# Nanobody variants against 2-iminobutanoate/2-iminopropanoate deaminase

Target, 2-iminobutanoate/2-iminopropanoate deaminase: MNEAIKTEKAPKAVGAYSQAIKAGGYLYTSGQIPIDPKTGVFVEGGVEAQTKQVMENLKQVIQEAGLDFDDVIKTTIYILDMGDFAAVNKVYEQYFTKTLPARSCVGVASLPKGALVEIELVASYQNK

Starting nanobody, numbered sequentially: DVQLVESGGGLVQAGGSLRLSCAASGFTFPIILTYWGRQAPGKGREWVSGIWADDGEAAYASSVKGRFTISRDNAKNTLYLQMNNLKPEDTALYYCARYVMIRKRVKYYWGQGTQVTVSS

Predicted starting complex, target first:
């Protein structure tokens, strides 16, 4: 049986999903949007502020699972406007200090609740 | 032109109640979130409570949860904030706001605000 990860330090799962699932030596997160878990709404600001909140939400989820950003092997970045890629990357890159994960970045027609950015990741328990 | 007009503020003693209203007009683009914020003297803006337009779900800042209740009347295009058990630290200019999407960009609209003063 797969193990679900749950923390109140990231936005609650309010539908048919888990914040993350541990399976087969890996952790798979749901996509995070820039909801501040303390208020339940998006952080104020543009795409850089939203990206920071998304990365902080992911941080809380992976820390609850006993991992950190050095354990991440894959990220997928969904951006509403690809013209924002440089701004998103400027924030995103600050969270990785060693081997960088594989990354996909795609532009999409829309994101949940009108988010400008959404990110999901996969992490490995190989070094734990 | 878009317009947000707050009313219902005033002077109230600690422990008292007030109900704020915000009438909206002129919005022709998708609304994501309609909300109340406040600004106390010498402080930055603080988010208070909001309603997501897509599902009507309410959210509250931890400092007001259990004391304030947000609601809306879509037919009247009006947002409300029922404030109970008011404290001196709730003293602020209360403004309503809308977070909207225009051509893949977000924009915030604010009213001019209504003053709430809570005496000790």

All structures and outcomes here were computed predictions, and none was measured in an experiment.

## 1. W52→N

For the W52→N variant in CDR2, predicted binding deteriorated sharply relative to the start. The tryptophan had rested against target V41, F42 and K113 and hydrogen-bonded to the backbone of target G40. With asparagine, the nanobody could not be placed reliably, which suggested that a small polar group was no substitute for the broad ring.

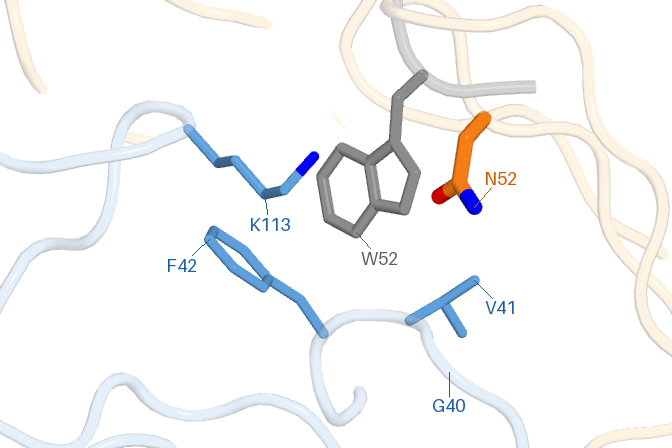
W52→N beside target G40, V41, F42 and K113, with the old side chain in gray, the new one in orange and target residues in blue. Dashes in these pictures mark polar contacts in a single prediction; the text counts only contacts that most of the models share.

## 2. W52→Q

According to the model, W52→Q greatly decreased binding compared with the start. Again, no dependable binding arrangement emerged. Glutamine reaches further than asparagine, but it presumably also lacked the nonpolar surface to cover target V41 and F42.

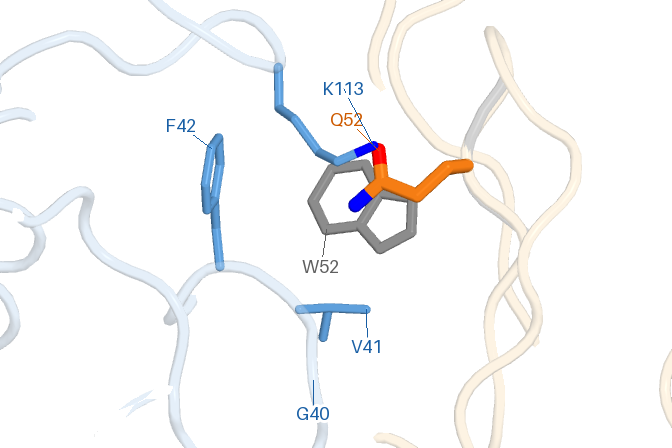
W52→Q, superposed on the earlier design's pose, with target G40, V41, F42 and K113.

## 3. K104→I

Applied to the starting binder, K104→I in CDR3 was predicted to be detrimental to binding. The lysine had lain against target L80, yet a hydrophobic replacement left the docking uncertain. The positive charge may have mattered near the acidic target D81, although the two had formed no salt bridge at this stage.

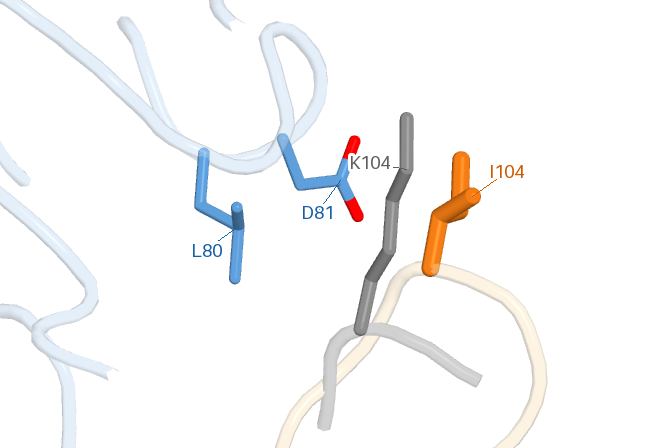
K104→I near target L80 and D81.

## 4. D54→Q/Y99→S

Per the model, D54→Q/Y99→S enhanced recognition of the target, and this variant became the best design so far. In CDR2, D54 had formed a salt bridge with target K113, whereas Q54 lay along that lysine and hydrogen-bonded to its backbone. In CDR3, Y99 had touched target F42 and hydrogen-bonded to target Q50, while S99 made no lasting contact.

Binder I32 now reached target F42, perhaps because removing the tyrosine made room. Neither mutation was tried alone, so the gain belonged to the pair.

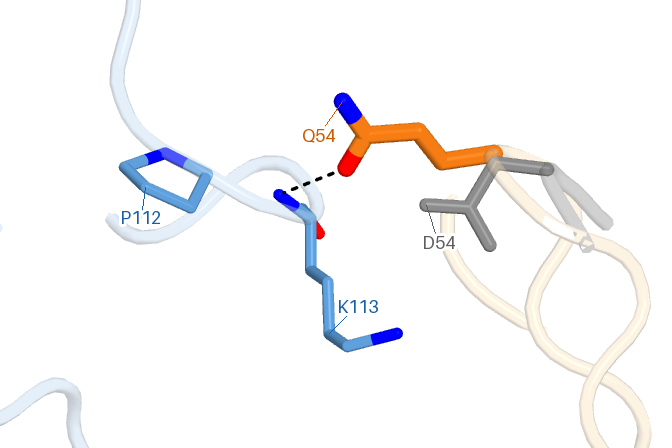
D54→Q with target P112 and K113.

## 5. A59→T

As modelled, A59→T in CDR2 made little difference to binding and was not carried forward. Alanine had only grazed target T39, G40 and V41. Threonine settled against target G40 and hydrogen-bonded to the T39 backbone. That bond may only have repaid the cost of taking its polar groups out of water.

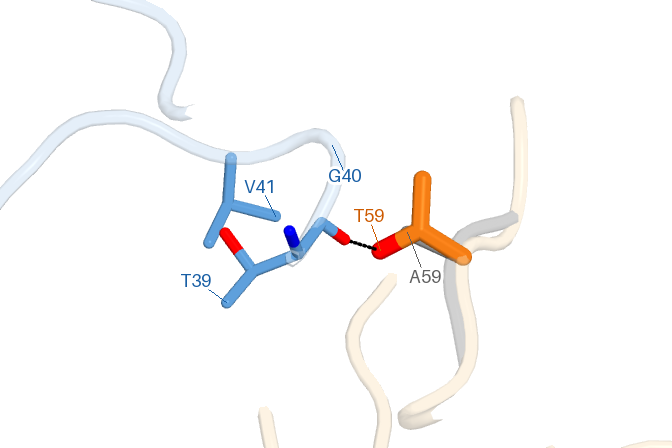
A59→T next to target T39, G40 and V41.

## 6. Y108→R

With Y108→R in CDR3, predicted binding was enhanced, and the mutation joined D54→Q/Y99→S in the best design so far. Tyrosine had leaned on target E44 and hydrogen-bonded to the G45 backbone. Arginine lay against target V41 and E44 and made a backbone hydrogen bond with E44.

The nanobody also shifted. Its Y35 met target V41, Q54 bonded to the backbone of target L111, and K104 formed a salt bridge with target D81. In exchange, binder W47 and W52 left target V41, and W52 lost its bond to target G40. The benefit may have come from this wider rearrangement as much as from the arginine's own contacts.

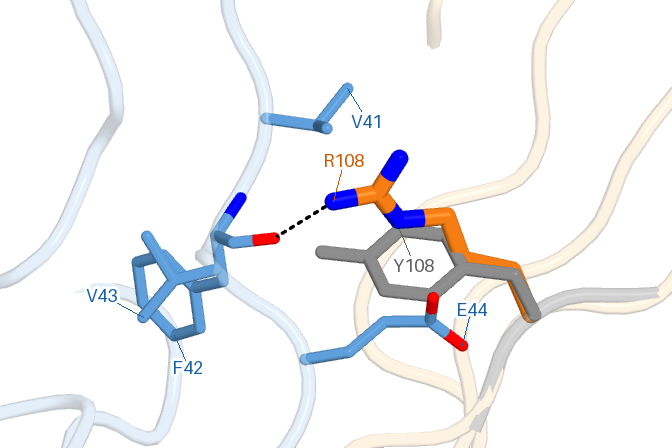
Y108→R with target V41, F42, V43 and E44, the previous binder superposed on the new pose.

## 7. V106→Y

For the V106→Y variant in CDR3, computed binding fell far below that of the best design so far. Both residues sat against target F42, V43 and E44 and shared a main-chain hydrogen bond with target G45. The contacts therefore did not explain the loss, though the larger ring may have fitted poorly.

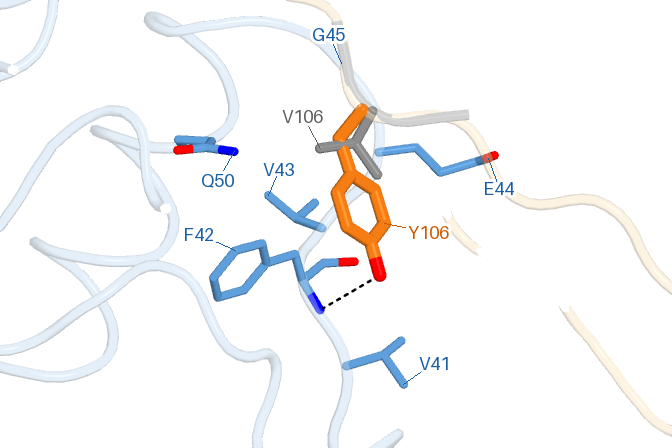
V106→Y among target residues V41 to G45 and Q50.

## 8. R108→E

According to the prediction, R108→E greatly decreased binding. Glutamate kept none of the arginine's contacts with target V41 and E44, possibly because E44 repelled it. The nanobody moved, restoring the earlier contacts of its W47 and W52 with target V41, and of W52 with target G40. Meanwhile, binder I32, Y35 and Q54 lost their respective contacts with target F42, V41 and L111.

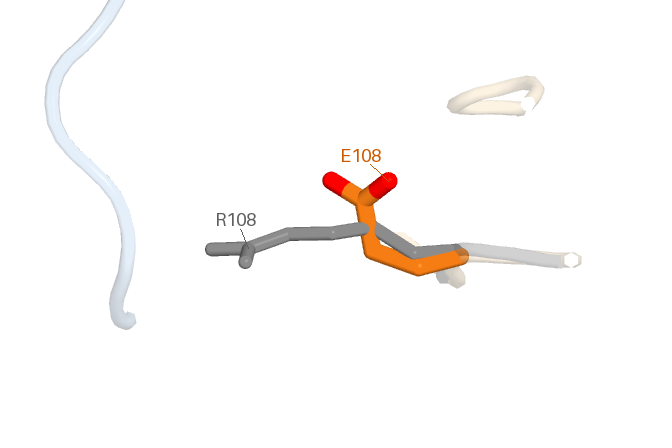
R108→E, with the previous binder superposed on the new pose and no target residue near enough to draw.

## 9. V106→E/R108→Y

Applied to the best design so far, V106→E/R108→Y was predicted to be highly detrimental to binding. E106 hydrogen-bonded to target Q50 but gave up valine's contacts along target F42 to G45, and Y108 touched only target E44. The pose shifted, and the contacts that binder Y35, Q54 and K104 had gained in variant 6 disappeared. Undoing that variant probably explained part of the loss, but the share due to E106 was unclear.

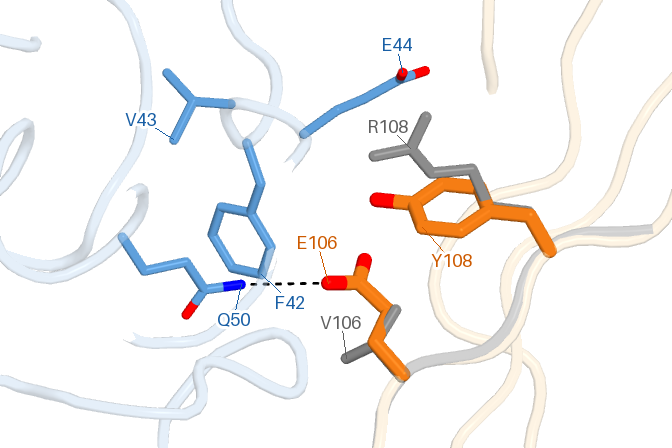
V106→E/R108→Y with target F42, V43, E44 and Q50, the previous binder superposed on the new pose.

## 10. M101→T

Per the model, M101→T in CDR3 impaired recognition of the target. Methionine had made a hydrophobic contact with target L116, whereas threonine found no stable partner. It was probably too short and polar to do the same job.

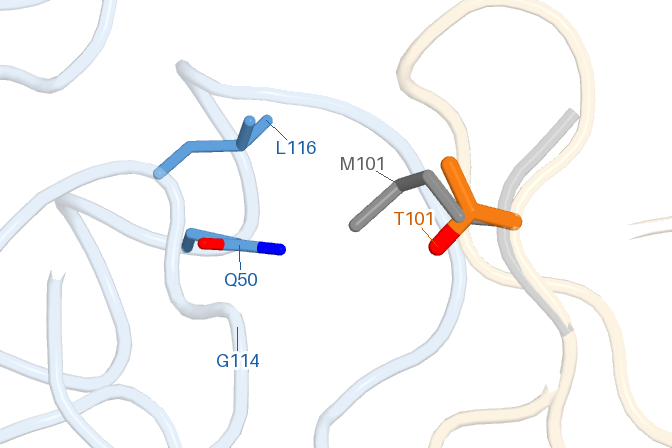
M101→T near target Q50, G114 and L116.

## 11. E57→W/V106→D

As computed, E57→W/V106→D was a large loss for binding. In CDR2, E57 had formed a salt bridge with target K113, while tryptophan merely brushed target V14 and K113. D106 kept the main-chain bond to target G45 but lost valine's fit against target F42, V43 and E44. Binder R108 also lost its backbone hydrogen bond with target E44. Either mutation, or both, could have been responsible.

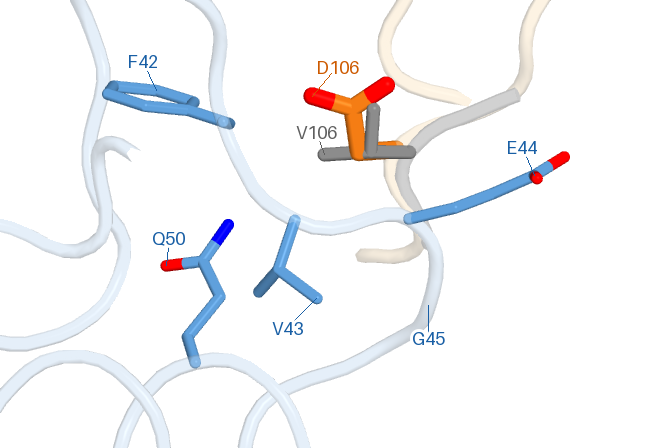
V106→D with target F42 to G45 and Q50.

## 12. W52→L

With W52→L, predicted binding was greatly diminished. In the best design so far, the tryptophan had nestled against target I35, F42 and K113, and with leucine no trustworthy pose was found. Together with the asparagine and glutamine variants, this suggested that the site needed a large, flat ring and that hydrophobicity alone was not enough.

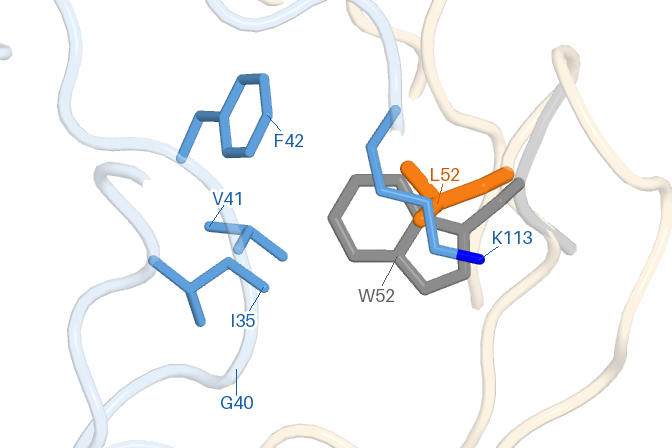
W52→L, superposed on the earlier design's pose, with target I35, G40, V41, F42 and K113.

## 13. R103→N

For the R103→N variant, modelled binding stayed about the same, and the arginine was retained. Neither residue touched the target consistently, which probably explained why this CDR3 position tolerated the loss of a charge.

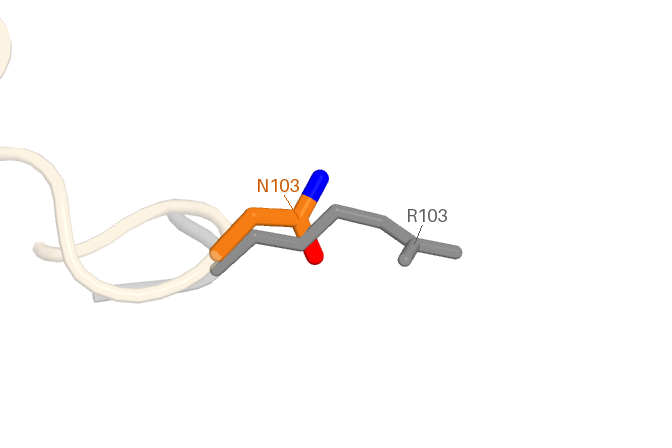
R103→N, with no target residue close enough to be shown.

## 14. D55→L

According to the model, D55→L in CDR2 increased binding, and this variant became the best design so far. Aspartate had formed a salt bridge with target K113, while leucine made no persistent contact, so the contacts did not account for the gain. The bridge may have been dispensable because binder W52, Q54 and E57 already engaged that lysine.

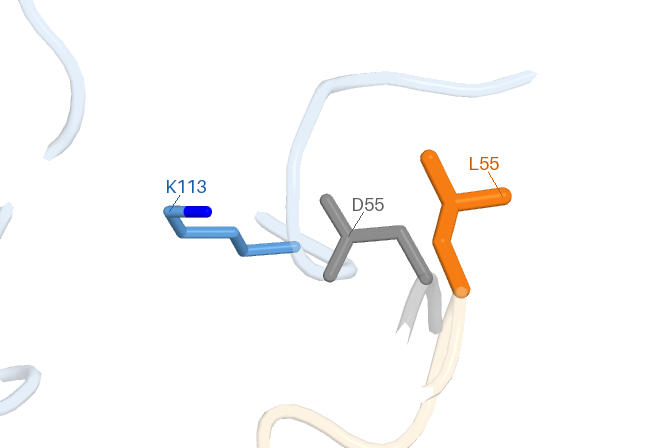
D55→L beside target K113.

## 15. Y35→R/M101→I

Applied to this new design, Y35→R/M101→I was predicted to be very harmful to binding. Y35 in CDR1 had covered target V41, and M101 had met target L116. With both replaced, the complex could not be modelled with confidence. A charge beside a nonpolar valine and a shorter, branched residue at 101 were both plausible causes, but they were not separated.

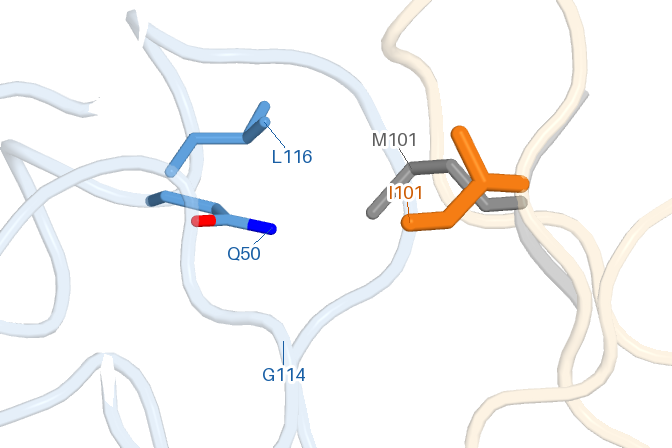
M101→I near target Q50, G114 and L116.

## 16. Q54→V

Per the model, Q54→V severely impaired recognition of the target. Valine still touched target K113, but its side chain could not make glutamine's hydrogen bonds to the backbone of target L111 and K113. Nonpolar contact alone appeared insufficient here.

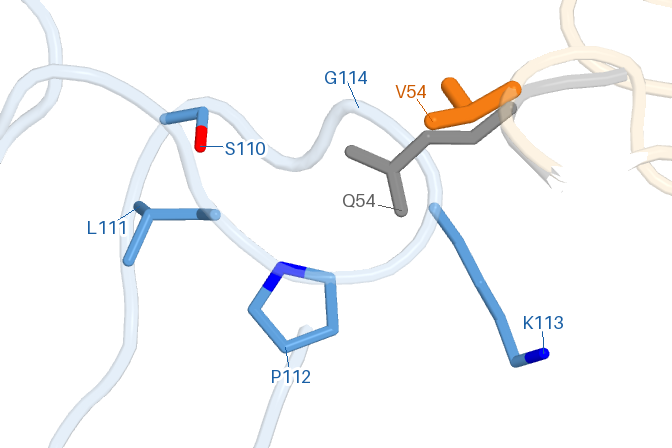
Q54→V with target residues S110 to G114.

## 17. Q54→R

As modelled, Q54→R was a large loss for binding. Arginine stayed against target K113 and hydrogen-bonded to target S110, but the bonds to the L111 and K113 backbone were gone. Since valine had lost the same bonds, they were the likely common cause, perhaps compounded here by repulsion from target K113.

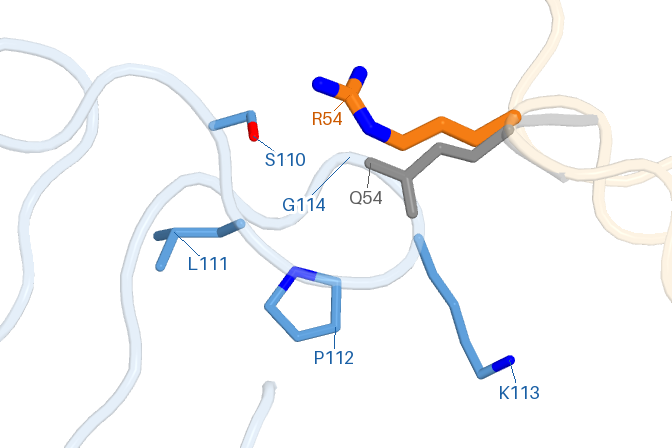
Q54→R with target residues S110 to G114.

## Final design

The best design overall was variant 14, which carried D54→Q/D55→L/Y99→S/Y108→R. It was predicted to bind far better than the start, and its interface was modelled with confidence.

Final sequence: DVQLVESGGGLVQAGGSLRLSCAASGFTFPIILTYWGRQAPGKGREWVSGIWAQLGEAAYASSVKGRFTISRDNAKNTLYLQMNNLKPEDTALYYCARSVMIRKRVKRYWGQGTQVTVSS

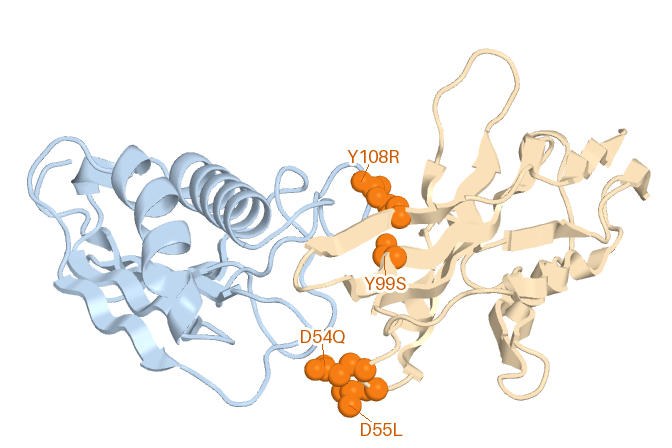
The final complex, with the target in pale blue, the binder in pale orange and side chains that differ from the start as orange spheres.

## What this target wanted from a binder

The predictions favored close packing along the target loop from V41 to G45. Binder I32, L33, Y35 and W52 supplied nonpolar surface for target V41 and F42, and tryptophan at 52 far outperformed each smaller replacement. Compact, nonpolar valine suited binder position 106, where tyrosine fared badly, as did both double mutants carrying an acid. At 108, beside target E44, arginine was preferred to tyrosine and strongly preferred to glutamate.

Around target K113, the predictions favored glutamine at binder position 54 for its hydrogen bonds to the target backbone, with acidic E57 supplying a salt bridge. They also favored a long hydrophobic residue at 101 to reach target L116, and lysine at 104 facing target D81 and D84.

Binder positions 59 and 103 each tolerated the one change tried, and 55 did better as leucine despite losing a salt bridge, so extra polar contacts were not reliably gains. The changes to avoid, according to the predictions, were shrinking binder W52 or M101, enlarging V106, removing the Q54 amide or the K104 charge, and placing an acid near target E44.